User: What surface of the target does the binder cover?

Advisor: The site is a patch of helices and loops, mixing hydrophobic side chains with several positively charged ones, on a putative PIN-family toxin from a Gemmatimonadota bacterium. Every structure and binding outcome here is computed, and none is measured.

User: The binder is a 79-residue minibinder, and these are the sequences.

Target: MSTDRVPRLVLDTNLFVGWIFRPQAPAPARILRDWSAGRLRVCTSPAVLREVRATLGRLPATALRRDVIFELLENPDVTEVLEEVADSGWRCADPEDDKFLHLALAAEADALLTSDRALLAVHDFPVPVLKSGQWLRESRRRTE

Starting binder: SLELVEENLNDFREFLEENPDITLDELLEKLADFAEMFMNYFDDDDDDEEDEMSEEEVEEMLAKIKKEVLEEYFKRKAQ

This is the structural model for those sequences.
């Protein structure tokens, strides 16, 4: 069944930060629900995981919300870790974020989700770079 | 916005419970990190959200959170 394949997404670290700050925000909350249910697959890498651990460690959120994120990231049923991600040659205005571009290509992602202007501004990138709300609107159109 | 303050205050209360030996300097560093990330989140995020907050409103929320976290910290240290 060619329609059984779930979307493959790369998520910017700030999506998780947003969920911690505003757990009722509709777009991040829907992404996390779809991820936990297996309706989408998250692709990540050791470099991205190091950033997620460092970033979330700066926040006071040691409670259930942080644990849920890491449980999802560590669950091979819904998350794929690409151990080797080649330098794609693509760059954005913030070099610390280039790793998301490399990962999105290596994972053959359907989208990279971010609100970061440096990533959103990359011209002609082969993988769609979208805000969470944009992706949700496009996903609804595909299923209708 | 009171709901946002309460949710973040609950996170800090749990953090203080799990880190009873935290020094004031360490807590102030955590509050500074939190404030920086909170400001950046609201400054960058205008996509698909209806209830955007002004910079002044965000700053007021941060000041309230910082004040209440520090009050809780000193209350716990006084025991």

The first step makes two substitutions in the binder, L4->K and E49->D. Do they reduce its predicted affinity?

Advisor: Yes, predicted affinity seems to decrease. Position 4 in helix 1 gains a positive charge, and the acid at loop position 49 shortens. Neither design docks reliably, so contacts cannot explain the drop. The starting design remains the running best.

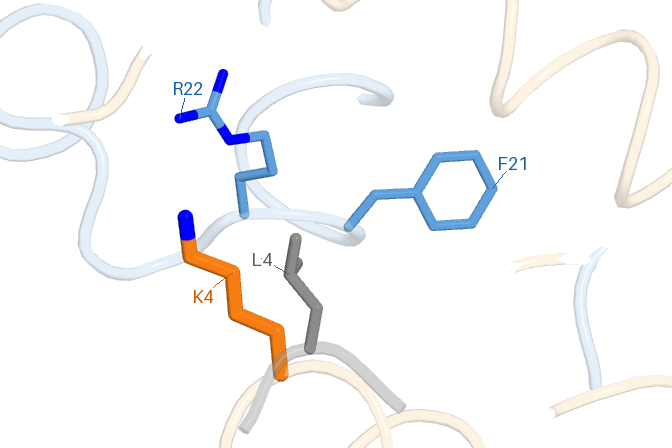
L4->K near target F21 and R22, with the old side chain in gray, the new one in orange and target residues in blue. Only one of the repeated predictions is pictured each time, with dashes for its possible hydrogen bonds; a bond that most other predictions lack is treated as absent in the text.

User: Is the binder improved by F38->A?

Advisor: It appears not; the prediction hardly changes. Helix 2 loses an aromatic ring, but the binder's placement is uncertain with or without it, so this says little about the position. F38 stays.

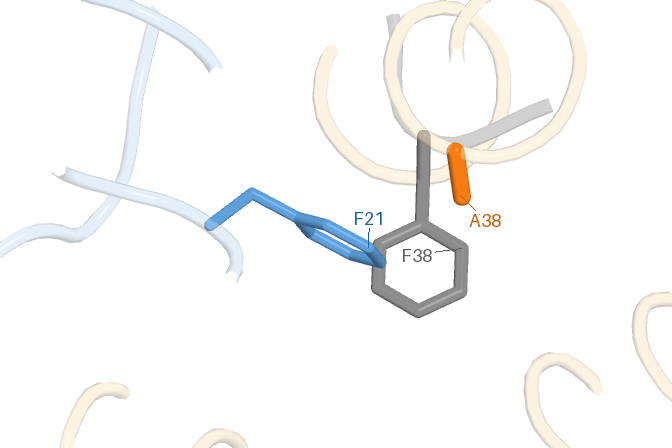
F38->A near target F21.

User: Would you keep the F12->D variant or drop it?

Advisor: Drop it; predicted binding suffers. There is still no dependable pose to interpret, though replacing a hydrophobic ring with a short acid may destabilize helix 1.

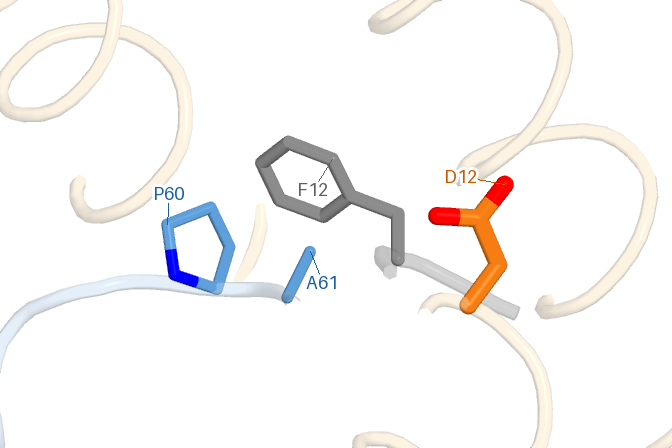
F12->D near target P60 and A61.

User: Identify the impact of D11->L on predicted binding strength.

Advisor: Predicted strength increases, and this becomes the running best. The binder now settles into a confident pose, with L11 of helix 1 against target I20, P60 and R65. Leucine probably suits the nonpolar surface of I20 and P60, where burying an aspartate would be costly.

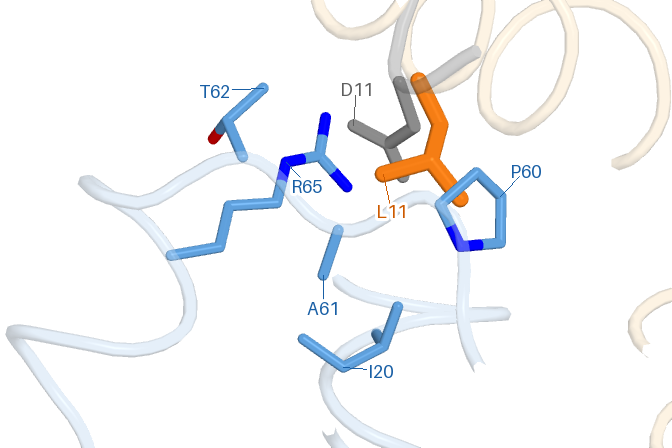
D11->L with target I20, P60, A61, T62 and R65.

User: Is D48->S a neutral change?

Advisor: Yes, it is predicted to be neutral. In the binder's loop, D48 only grazes target G133, and serine finds no lasting partner, so little seems to be at stake. The running best keeps D48.

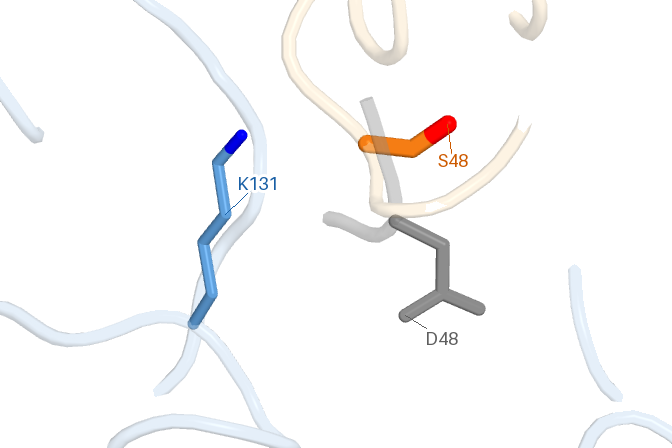
D48->S near target K131, with the old binder laid onto the new pose.

User: Does F38->I reduce the modelled affinity?

Advisor: Yes, it seems to decrease, so F38 stays. In the running best its ring rests against target F21, and with isoleucine the pose becomes uncertain. A flat aromatic partner may suit F21 better than a branched one. The earlier tie with alanine came in a design with no settled interface to lose.

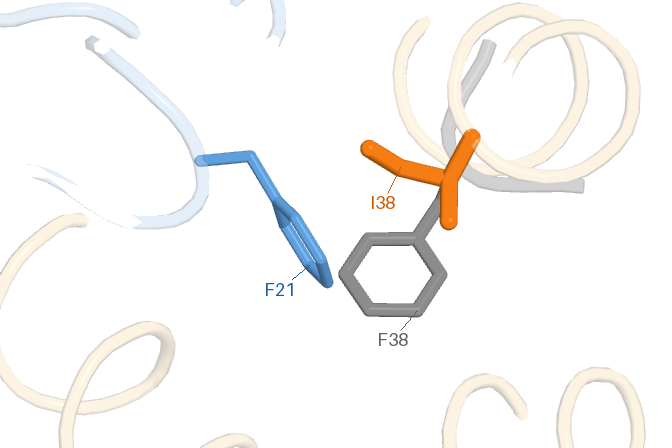
F38->I beside target F21.

User: Is the binder improved by E7->L?

Advisor: It appears not; predicted binding is about the same. E7 in helix 1 lies against target P23, while leucine only brushes F21 and P23. The added hydrophobic surface seems to find little to cover, and it is not carried forward.

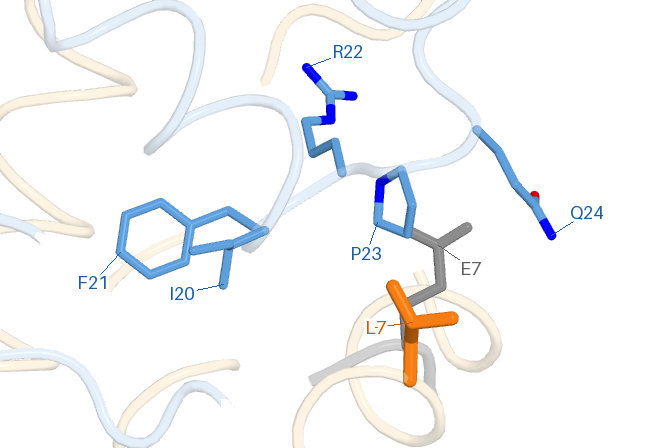
E7->L with target I20, F21, R22, P23 and Q24.

User: Would you keep or drop a variant with L4->V, L11->K, D33->S and D44->T?

Advisor: Drop it; predicted binding suffers badly, and the binder no longer docks reliably. In the running best, L4 contacts target R22 and L11 covers target I20 and P60. On helix 2, D33 forms a salt bridge with target R58, and D44 touches target S115. Putting a charge back at 11 and removing the acid at 33 are plausible causes, but the four effects cannot be separated.

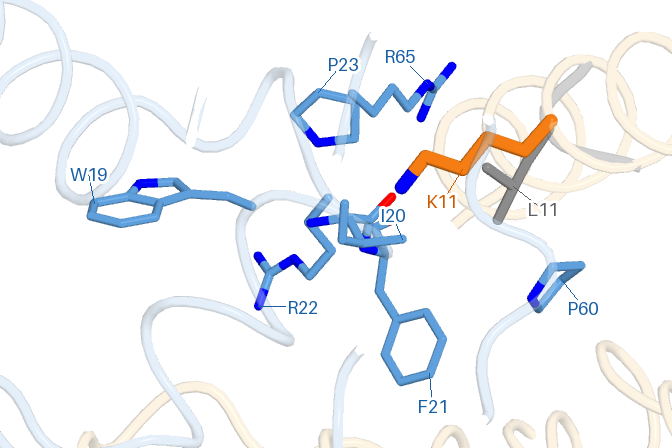
L11->K with target I20, P60, R65 and neighbors, the variant laid onto the earlier design's pose.

User: Identify the predicted impact of D45->L.

Advisor: Predicted binding strength is essentially unaffected. This helix 2 position gives up a salt bridge with target K131 for a faint touch on R22. Binder D51 also loses its salt bridge to target R22, while binder E18 and D46 pick up target A63 and K131, respectively. Gains and losses may cancel, and the running best is unchanged.

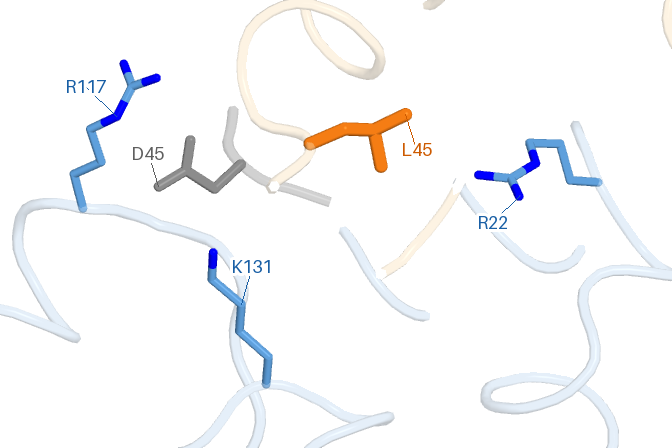
D45->L with target R22, R117 and K131.

User: Is K30->D neutral for binding?

Advisor: No, it is predicted to be detrimental, and K30 stays. The lysine, in helix 2, lies along target R58 and P60, and aspartate leaves the pose uncertain. An acid near an arginine looks attractive, but lysine's long carbon chain probably supplies packing that aspartate cannot.

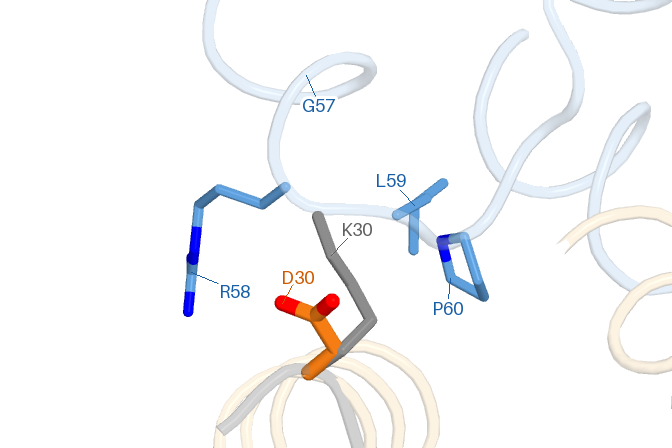
K30->D with target G57, R58, L59 and P60, the variant laid onto the earlier design's pose.

User: Do F15->Y and D44->Q together reduce predicted affinity?

Advisor: No, it seems to increase, and both enter the running best. Y15 in helix 1 sits on target P60 as phenylalanine does. The longer, uncharged Q44 keeps target S115 and also reaches N14, a polar neighborhood that should suit an amide. Binder D45 gains a hydrogen bond to target S115 involving the backbone, plus packing against K131, while binder E14 loses target T62. More changes around position 44, but neither substitution is tested alone.

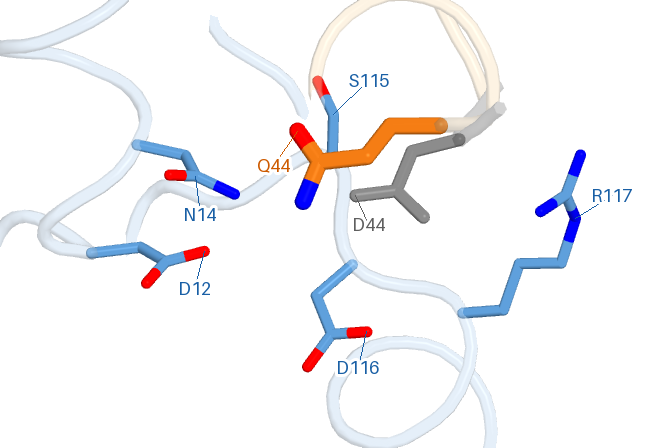
D44->Q with target D12, N14, S115, D116 and R117.

User: Is the binder improved by M37->I?

Advisor: It appears so in the prediction, and I37 joins the running best. Both side chains reach from helix 2 into the same largely hydrophobic pocket of target V17, F21, T55, R58 and L59. The stiffer isoleucine may fit it more snugly. Nearby, binder Y41 gains target V17, and binder Q44 gains a backbone-mediated hydrogen bond with target R117. Binder D45 picks up target L120 but loses the S115 bond it gained in the last step.

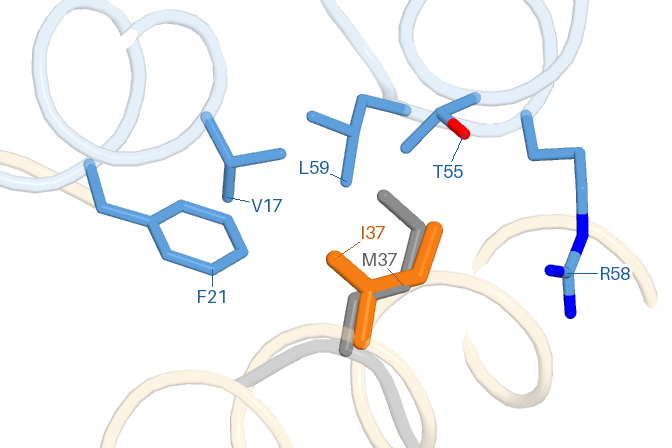
M37->I with target V17, F21, T55, R58 and L59.

User: Would you keep the D47->A variant or drop it?

Advisor: Either way; predicted binding barely shifts, so the running best retains D47. This loop residue only skims the target, around S115 and K131 among others, and alanine still skims K131. Binder Y41 loses contact with target R22 at no apparent cost.

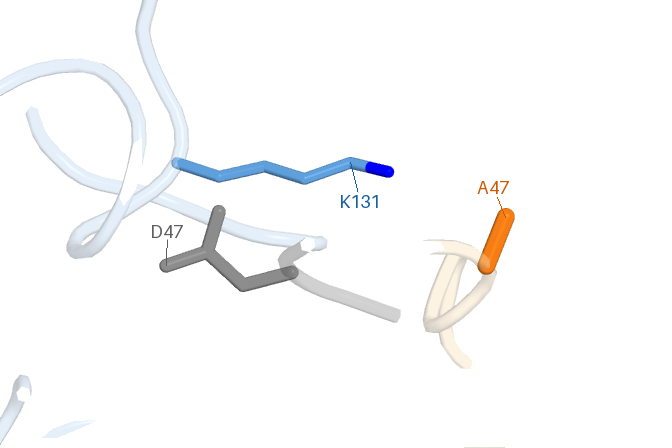
D47->A near target K131, with the old binder laid onto the new pose.

User: Identify the combined predicted impact of L4->I, E7->T, D45->L and D47->A.

Advisor: Predicted binding strength increases, and all four are carried forward. I4 keeps the contact with target R22, and T7 settles against target P23, which E7 only grazes by this stage. L45 gives up the aspartate's links to target S115, L120 and K131, merely brushing R22 and S115, and A47 has no lasting contact.

Elsewhere, binder N8 gains target F21 and binder D51 gains target R22. Binder Q44 trades packing on target N14 and its bond to R117 for contact with D116. D45->L and D47->A each look neutral alone, which hints at a better seating of helix 1, though the gain could depend on the combination.

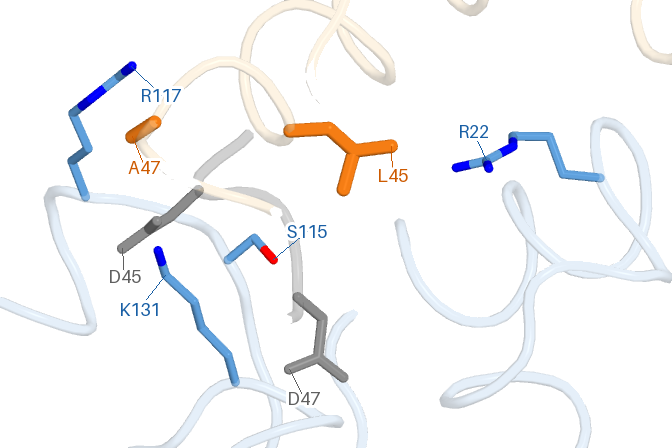
D45->L and D47->A with target R22, S115, R117 and K131, the old binder laid onto the new pose.

User: Is the set N8->Q, L11->S, E14->A and D43->A neutral?

Advisor: No, it is predicted to be detrimental, and the running best stands. Q8 preserves the asparagine's packing and hydrogen bond to the backbone of target F21. S11, however, keeps only target P60, losing I20, A61 and R65. A14 loses target T62 and a salt bridge with R65, and A43 loses a salt bridge with target R117. Binder K30 gains a hydrogen bond to the backbone of target L59. Lost packing and lost charge pairs may both contribute.

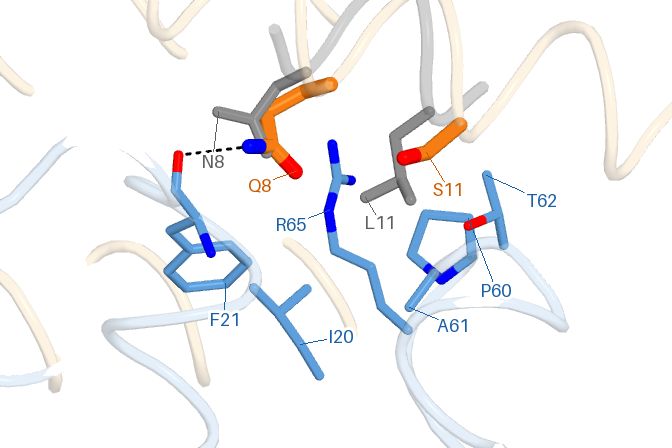
L11->S and N8->Q with target I20, F21, P60, A61, T62 and R65.

User: Do V5->A and T7->D reduce predicted affinity?

Advisor: Yes, it seems to decrease, so neither is kept. Position 5 in helix 1 has no steady contact either way, while D7 holds target P23 more loosely than threonine does. Binder N8, Y41 and D51 lose packing against target F21, N14 and R22, respectively, although binder D46 gains target K131. Aspartate may be a poor partner for the proline ring, but alanine could also alter the binder's own packing.

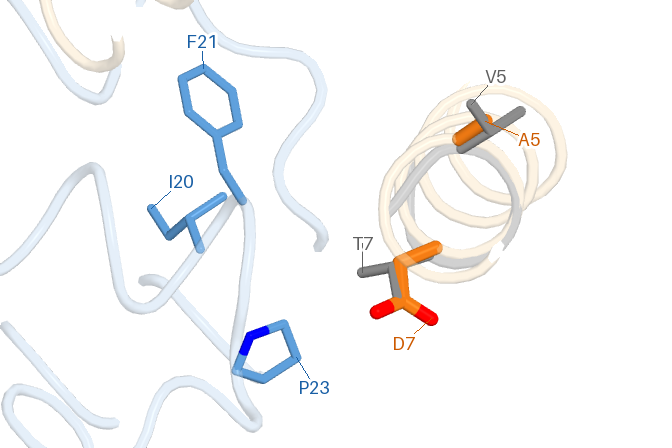
T7->D and V5->A with target I20, F21 and P23.

User: Which design is best overall?

Advisor: The one carrying L4->I, E7->T, D11->L, F15->Y, M37->I, D44->Q, D45->L and D47->A. It has a confident modelled interface and is predicted to bind far better than the start.

Final binder: SLEIVETNLNLFREYLEENPDITLDELLEKLADFAEIFMNYFDQLDADEEDEMSEEEVEEMLAKIKKEVLEEYFKRKAQ

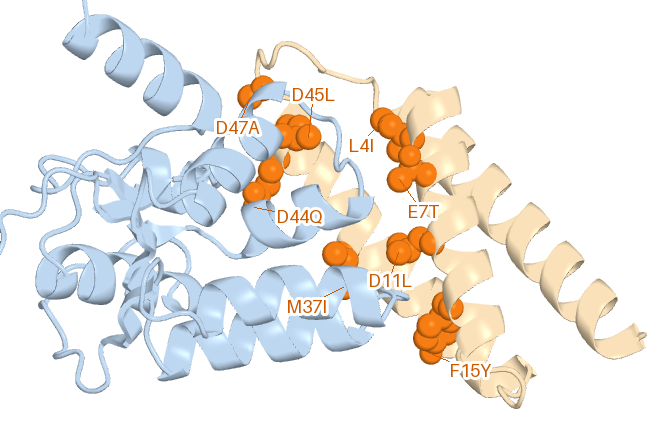
The whole final complex, with the target in pale blue, the binder in pale orange and side chains that differ from the start as orange spheres.

User: What does this target want from a binder?

Advisor: The predictions favor a hydrophobic center on target I20, F21 and P60 and the pocket beside V17 and L59. The clearest evidence is for binder leucine at 11, isoleucine at 37, phenylalanine at 38 and the long lysine at 30. Binder aromatics at 12, 15, 34 and 41 add cover in the final model.

Around that center, binder acids meet positive target residues: E14 with R65, D33 and E36 with R58, D43 with R117, E49 with K131 and D51 with R22. Binder T7 against target P23 and Q44 near target N14 and S115 also belong to the favored design, though none of these edge positions is shown to help by itself. Binder positions 45, 47 and 48 appear tolerant.

The predictions disfavor aspartate at binder positions 11, 12 and 30, and isoleucine at 38. Variants with lysine or serine at 11, or aspartate at 7, also fare worse, though always alongside other substitutions. Despite the target's many arginines, the models favor keeping acids at the rim and hydrophobic side chains in the middle.